# Nanobody design against nitrate reductase

The target is nitrate reductase from Pseudomonadota, possibly a single domain of it.

Target sequence: MLKTTSRNAGKIEAVRQIKDWTRERFGLDDEVPVMVAEVACGLPGCPPIETIVTFWTAPETRHAFKAFKPATDVTVDDLPPSWMKNAIISDRDDLSCC

Starting nanobody, numbered sequentially along the chain: QVQLVEYGGGSVQAGGYLRLSCVASGSNLIINYAGWYRQAPGKERELVASISSGGSTYYADSVKGRFTISRDNAKNTVYLQMNSLKPEDTAVYYCAAWIYTGGFRVYWGQGTQVTVSS

Backbone model:
């Protein structure tokens, strides 16, 4: 019988916290979709796990940023400053490593 | 310690072109996001273009189709190719980058003047 690990519960809470920090940092309403995902990276010189945060301020306006660590290790200092909000607009999904 | 240095500014006639470079000096650094900002006299600094670590780009509407941002990760360099320049593009252009060296920090260049004469 499979058990939910404490790491999985910790990841769920970390993801919630990252979403909350992202909404606060960039002034996002509750209606703004925010997504947080971990991506594995095998490239030399890159951290093995990266956390990608994506949010949409309009249907065609996608913002994204990376923290080069697992979601459970992300802190508020890993978020871009608020004035970079438009600098992190992405014209496509960019899941490549660092 | 990381430094960003801009190159390539100068004076040009309307319709001309310039290519700006932003070089990050330092060891074992990864440029996550980099962008070009500009500030004309009496105006707020505005984002012109940005590029992600994977090459995704953003352009302000005022420069779309005329400016192209690119990067060379091996040289830790970010470029801004500025074509079809207009007098309205006259400003100090600043490079800014979100750089990882074990932690993330924002770095700014000193700025380079671009002047477009009619």
């Amino acid at each position: 019988m499979l058990k939910t690990t404490s790491r999985n519960a910790g990841k769920i809470e970390a993801v919630r916290q990252i979403k909350d920090w992202t909404r606060e940092r960039f002034g996002l309403d509750d209606e703004v979709p925010v997504m947080v995902a971990e991506v594995a990276c095998g490239l030399p010189g890159c951290p093995p796990i990266e956390t990608i945060v994506t949010f949409w301020t309009a249907p065609e306006t996608r913002h994204a940023f990376k923290a080069f660590k697992p979601a459970t290790d992300v802190t508020v200092d890993d978020l871009p400053p608020s004035w970079m909000k438009n600098a992190i607009i992405s014209d496509r999904d960019d899941l490549s490593c660092c | 310690q990381v430094q960003l240095v801009e190159y390539g500014g100068g004076s040009v006639q309307a319709g001309g072109y310039l290519r700006l470079s932003c070089v990050a000096s330092g060891s074992n650094l990864i440029i996550n996001y980099a962008g070009w900002y500009r500030q004309a006299p009496g105006k707020e600094r505005e984002l012109v273009a940005s590029i992600s670590s994977g090459g995704s780009t953003y352009y302000a509407d005022s420069v779309k189709g005329r400016f192209t941002i690119s990067r060379d990760n091996a040289k830790n360099t970010v470029y801004l190719q500025m074509n079809s320049l207009k007098p309205e593009d006259t400003a100090v252009y600043y490079c800014a980058a979100w750089i990882y060296t074990g932690g993330f920090r924002v770095y700014w260049g000193q700025g380079t003047q671009v002047t477009v004469s009619s």

All structures and binding effects described here are computed predictions, not measurements.

Mutant 1. G54Y/V106L is predicted to be damaging relative to the starting design, which remains the baseline. In that design, the backbone of CDR2 residue G54 hydrogen-bonds to target R92 and D94, and V106 in CDR3 rests against target P81 and W83. The mutant cannot be placed reliably on the target. Either site may lack room for a larger side chain.

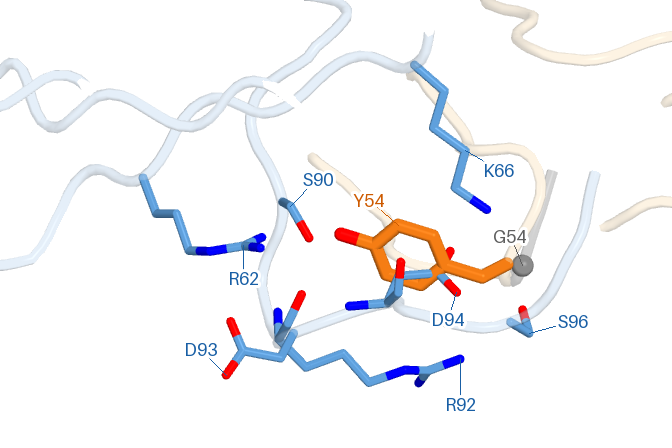
G54Y is overlaid on the earlier pose near target R92, D93 and D94, with the old side chain gray, the new one orange and target residues blue. Throughout, dashed lines are the polar contacts of just the one model drawn; the text counts only contacts that most of the models share.

Mutant 2. F104N in CDR3 is predicted to stabilize the complex greatly and becomes the baseline. F104 lies against target F68, whereas N104 only grazes target D77 and D78. Elsewhere, binder I30 reaches target P47, binder S56 gains hydrogen bonds to target D94 and the R92 backbone, and binder Y58 leaves target N86. Since asparagine contributes so little directly, removing the ring probably lets the other loops settle better.

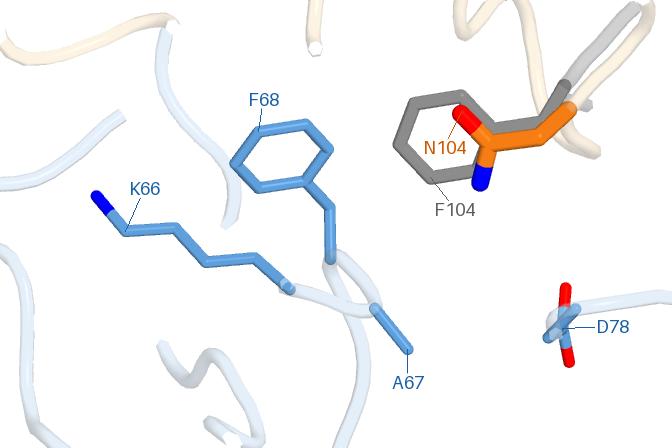
F104N is shown with target K66, F68 and D78.

Mutant 3. With S50Y in CDR2, predicted affinity falls sharply. S50 sits against target A87 and hydrogen-bonds to its backbone, and no dependable binding mode emerges with tyrosine. Such a close approach to the main chain likely leaves no space for a ring.

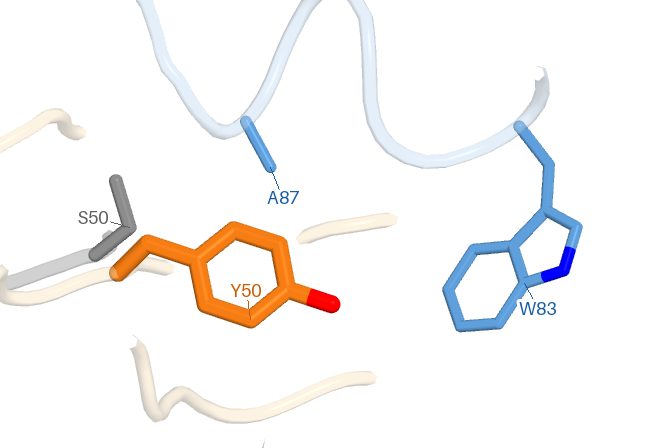
S50Y is shown with target W83 and A87.

Mutant 4. N32Y/Y58F is predicted to be very damaging. In CDR1, Y32 keeps the asparagine's hydrogen bond to the target K66 backbone but leans on target F65 and K66 instead of F68. In CDR2, F58 retains target I89 and adds N86. Binder N104 gains a bond to the K66 backbone, but binder I30 loses target P47 and F68, and binder S53 loses its bond to the target C98 backbone. The bulkier Y32 may displace its neighbors, though it is not tested alone.

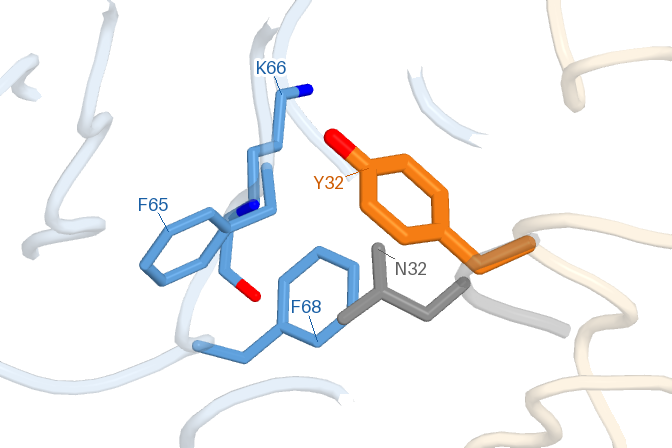
N32Y is shown with target F65, K66 and F68.

Mutant 5. S52N/S56T, both in CDR2, is predicted to destabilize the complex severely. S52 hydrogen-bonds to target D94, and S56 to target S90, D94 and the R92 backbone. N52 merely brushes S90, and T56 touches it without bonding. Binder S53 and G54 also lose their bonds to target C98 and D94. Both replacements are polar, so the problem is probably one of shape.

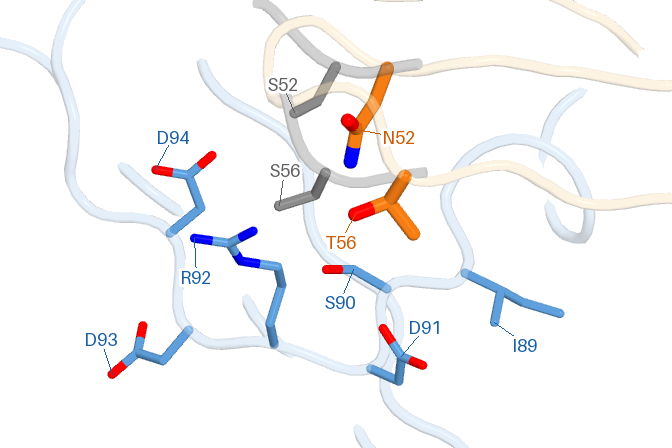
S52N/S56T is shown with the target loop from I89 to D94.

Mutant 6. Predicted affinity drops steeply with Y58K. Lysine still touches target I89, as tyrosine does, but nearby binder S56 loses its hydrogen bond to target D94. A flexible, charged chain may be a poorer partner for isoleucine than a flat ring, although the contacts explain little of so large an effect.

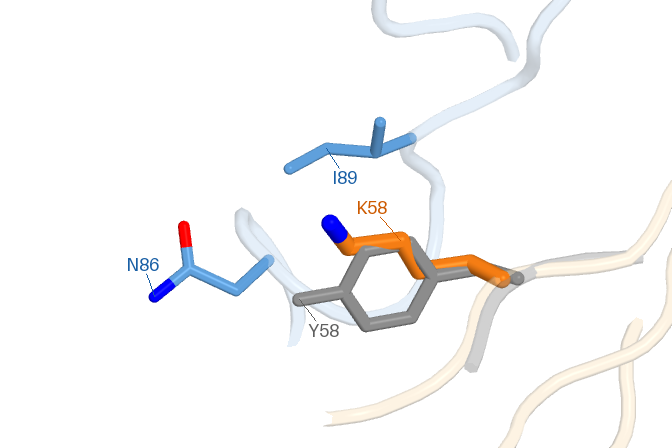
Y58K is shown with target N86 and I89.

Mutant 7. Y33R/Y100R is predicted to be damaging. Y33 in CDR1 hydrogen-bonds to the target A64 backbone and contacts target F65, A87 and I88. R33 trades F65 for target M84 and adds bonds to target S90 and the A87 backbone. In CDR3, R100 keeps the tyrosine's contact with target F68. Binder S56 and T57 gain bonds to target D91, while binder I30 loses target P47 and C98, and binder S53 loses C98 too. The new bonds may not repay the cost of placing charges against nonpolar surfaces.

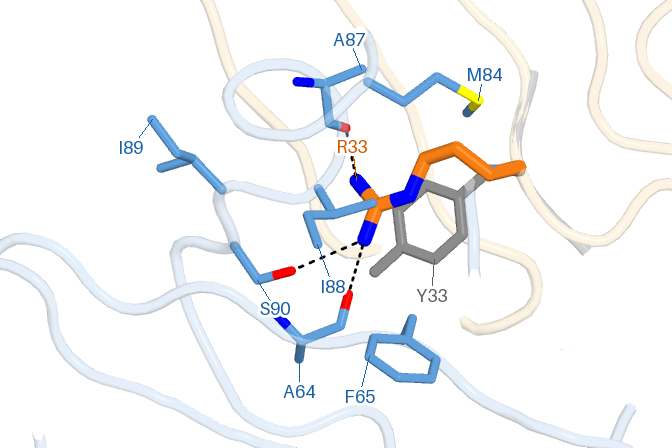
Y33R is shown with target A64, M84, A87, I88 and S90.

Mutant 8. S56H/W98V is predicted to destabilize the complex heavily. In the baseline, S56 bonds to target S90, R92 and D94, while W98 in CDR3 spreads across target F65, D78, L79, P80 and M84. The mutant has no well-defined placement. Valine could hardly cover the tryptophan's footprint, and histidine may not fit the serine's site, so either could be responsible.

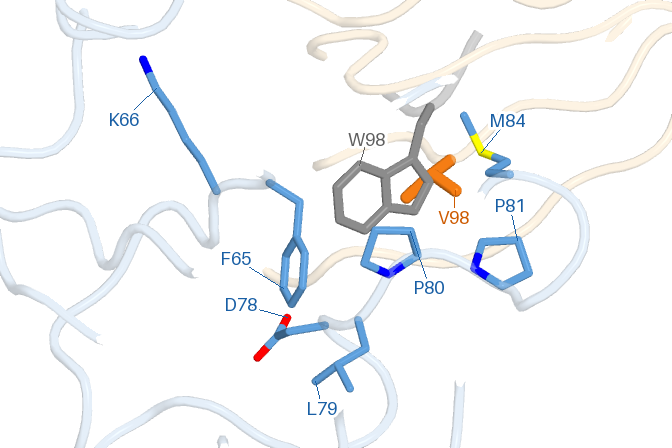
W98V is shown with target F65, D78, L79, P80 and M84.

Mutant 9. S53Y in CDR2 brings a large fall in predicted affinity. Serine hydrogen-bonds to target K66 and to the backbone of C98, the last residue of the target chain. Tyrosine lies against target K66 and D94 without either bond, and binder I30 loses target P47. Added surface apparently cannot replace these polar contacts.

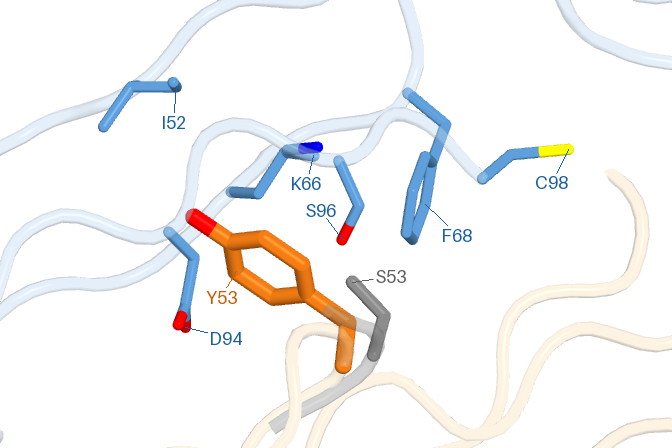
S53Y is shown with target K66, D94 and C98.

Mutant 10. N104S is predicted to be tolerated, with essentially no change, and the baseline keeps N104. Asparagine skims target D77 and D78, serine skims only D77, and binder Y33 picks up target A64. This supports the idea that the gain in mutant 2 comes from removing phenylalanine.

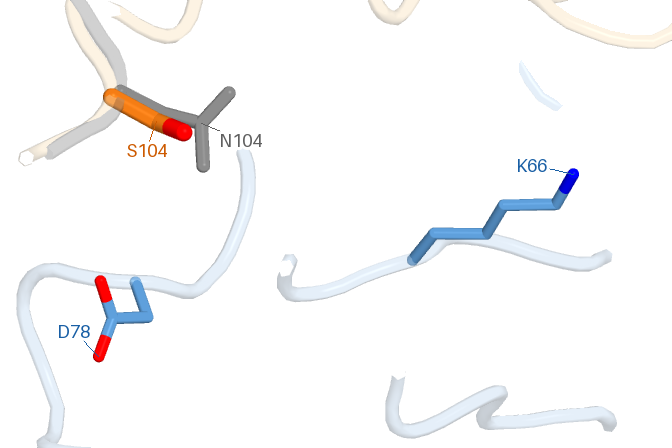
N104S is shown with target K66 and D78.

Mutant 11. S52A/S56Q is predicted to destabilize the complex. A52 loses the serine's bond to target D94 and makes no lasting contact. Q56 rests against D94 without the bonds that S56 makes to target S90, R92 and D94. Binder G54 also lets go of D94, though binder Y33 gains a bond to the target F65 backbone. Glutamine is probably too long to reproduce the serine's geometry.

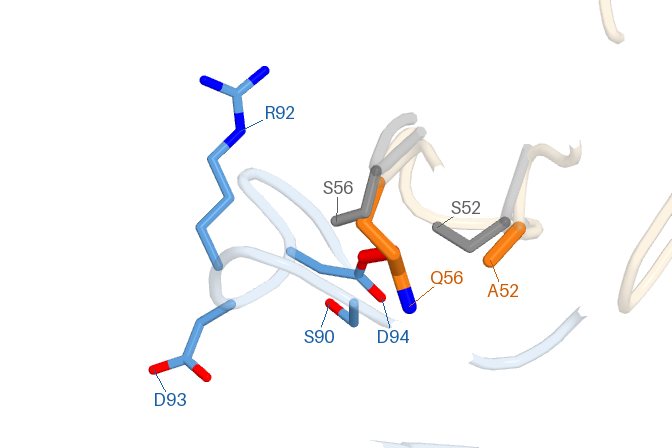
S52A/S56Q is shown with target S90, R92 and D94.

Mutant 12. Y33F/Y58H is predicted to be highly advantageous and becomes the baseline. Without the hydroxyl, F33 gives up the bond to target A64 and the contact with target F65, keeps A87 and I88, and adds P80 and M84. H58 touches target I89 as tyrosine does. Binder W98 trades target F65 for P81 and binder S56 moves against target S90, while binder I30 loses target P47 and binder S53 its bond to target C98. A wholly nonpolar residue 33 plausibly suits this hydrophobic patch, but H58 may share the credit.

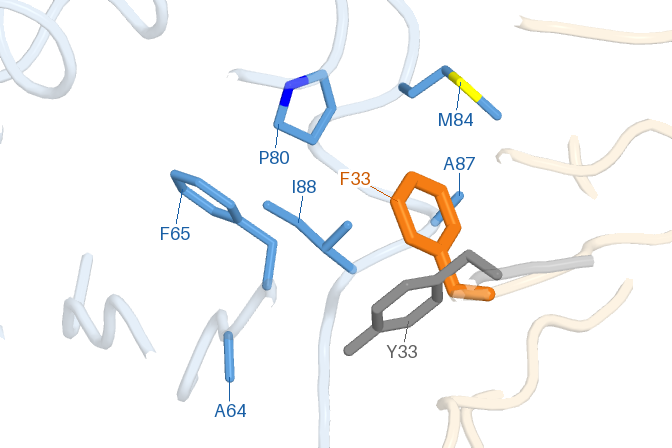
Y33F is shown with target A64, P80, M84, A87 and I88.

Mutant 13. Predicted affinity falls a long way with V106K. Valine sits against target P81 and W83, whereas lysine hydrogen-bonds to the target C98 backbone in a shifted binding pose. Binder S56 also loses its snug contact with target S90. The proline and tryptophan surface likely needs a nonpolar partner to hold the nanobody in place.

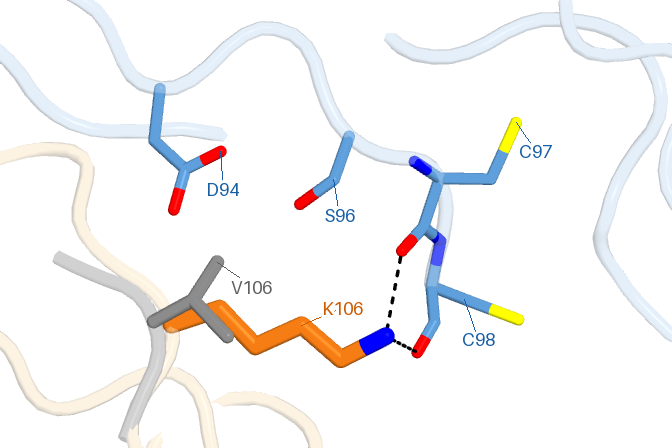
V106K is shown near target D94, S96, C97 and C98, with the old binder overlaid on the new pose.

Mutant 14. F33L/S52L is predicted to be advantageous and becomes the baseline. L33 keeps target M84, A87 and I88 but no longer reaches P80. L52 exchanges the serine's bond to target D94 for contact with I88. Binder I30 regains target P47, binder S53 regains its bond to target C98, and binder S56 adds a backbone bond to D94 while easing away from target S90. The leucines may jointly enclose I88, which would make up for the bond lost at position 52.

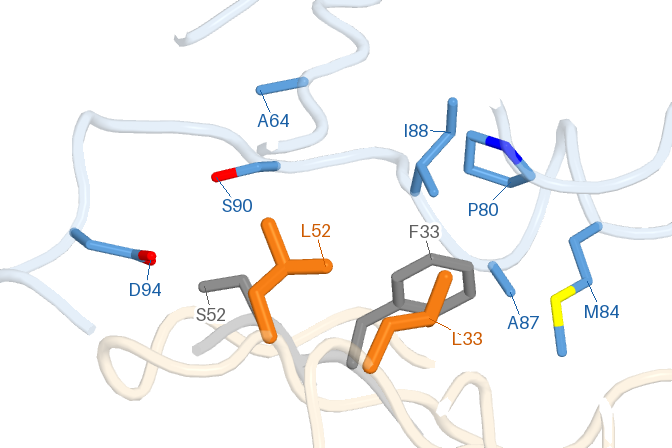
F33L/S52L is shown with target M84, A87, I88 and D94.

Mutant 15. L33Y/W98F is predicted to be severely damaging. Y33 keeps target M84 and A87 but loses I88, and the smaller F98 keeps target D78, L79, P80 and M84 but loses P81. Binder Y100 gains a bond to the target F68 backbone, while binder S53 and S56 lose theirs to the target C98 and R92 backbones. Thinner hydrophobic coverage at either site could explain the result.

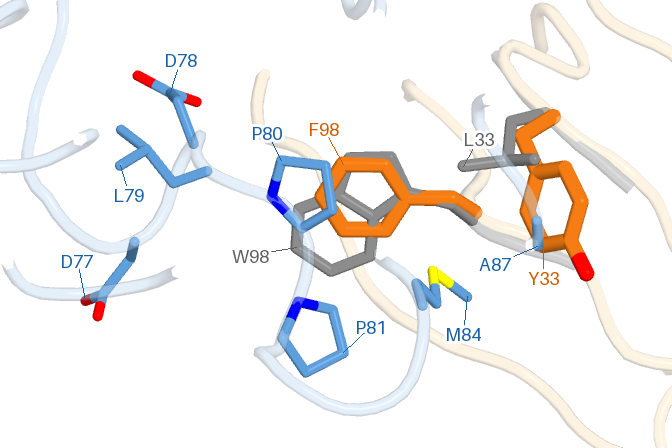
L33Y/W98F is shown with target D78, P80, P81, M84 and A87.

Mutant 16. I30V/S53E lowers predicted affinity. In CDR1, I30 touches target P47, F68 and C98, while the shorter V30 reaches only F68. E53 keeps the bond to the C98 backbone, rests against that residue and forms a salt bridge with target K66. Binder S56 loses its backbone bond to target D94. The salt bridge may be outweighed by the lost contacts, or by repulsion between glutamate and D94.

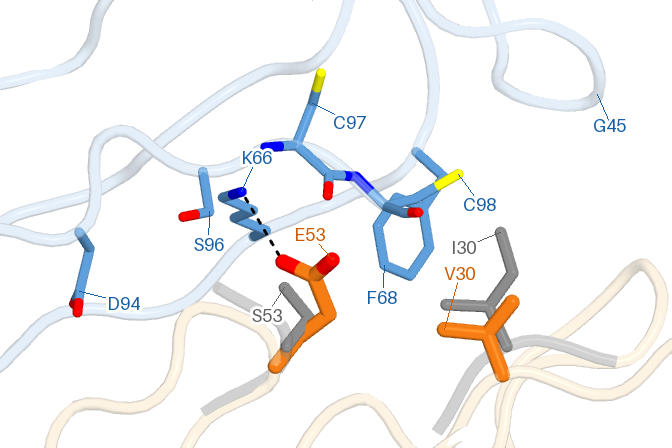
I30V/S53E is shown with target K66, F68, D94 and C98.

Mutant 17. S50I is predicted to destabilize the complex greatly. S50 touches target A87 and bonds to its backbone, and with isoleucine the nanobody finds no convincing position. As with tyrosine, added bulk and loss of the serine's hydrogen bond are the likely causes.

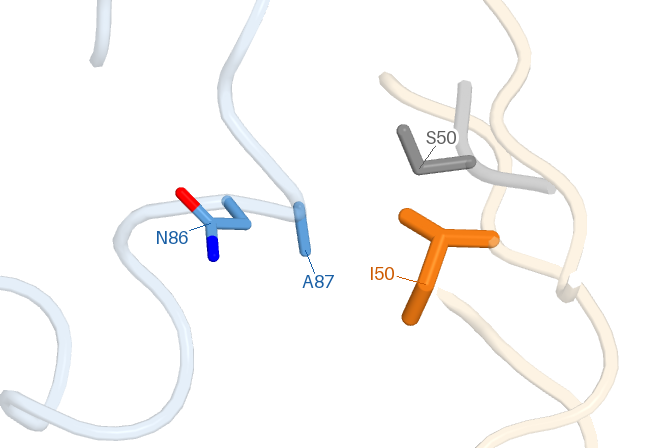
S50I is shown with target N86 and A87.

The best design is mutant 14, which carries Y33L/S52L/Y58H/F104N relative to the start. Its interface is modelled with confidence, and its predicted affinity is far above that of the starting nanobody.

Final sequence: QVQLVEYGGGSVQAGGYLRLSCVASGSNLIINLAGWYRQAPGKERELVASILSGGSTHYADSVKGRFTISRDNAKNTVYLQMNSLKPEDTAVYYCAAWIYTGGNRVYWGQGTQVTVSS

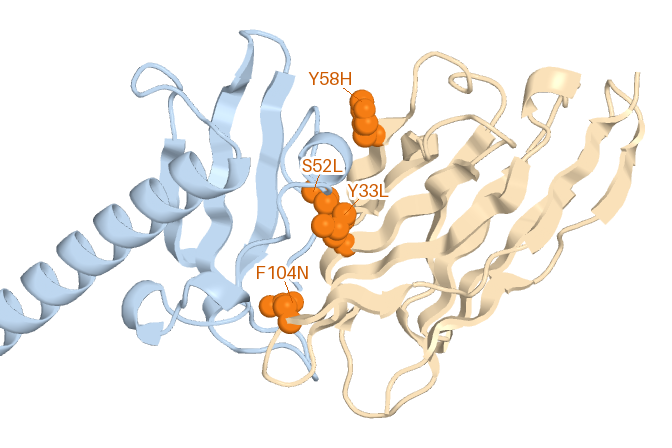
The final complex has the target in pale blue, the binder in pale orange and the side chains that differ from the start as orange spheres.

The predictions favor a binder that covers the target's hydrophobic stretch from L79 to I89. Binder W98 spans target D78 to P81 and M84, while V106 and framework Y37 and W108 gather around target W83. Framework L47 meets target N86 and A87. Leucines at binder positions 33 and 52 suit target I88, and a ring at position 58, histidine in the best design, suits target I89. Several of these preferences rest on paired mutations. On another face, binder I30, N32 and Y100 surround target F68, with N32 bonding to the K66 backbone.

The favored polar contacts come from small CDR2 residues. Binder S50 bonds to the target A87 backbone, and binder S53, G54 and S56 hold the target's tail from S90 to C98, especially D94. Binder position 104 does better with a small polar side chain than with phenylalanine. The predictions argue against bulk at binder position 50, tyrosine at 53, and lysine at 58 or 106. Less certainly, they also disfavor replacing G54 or S56, enlarging N32, shrinking I30 or W98, and putting arginine at 33 or 100.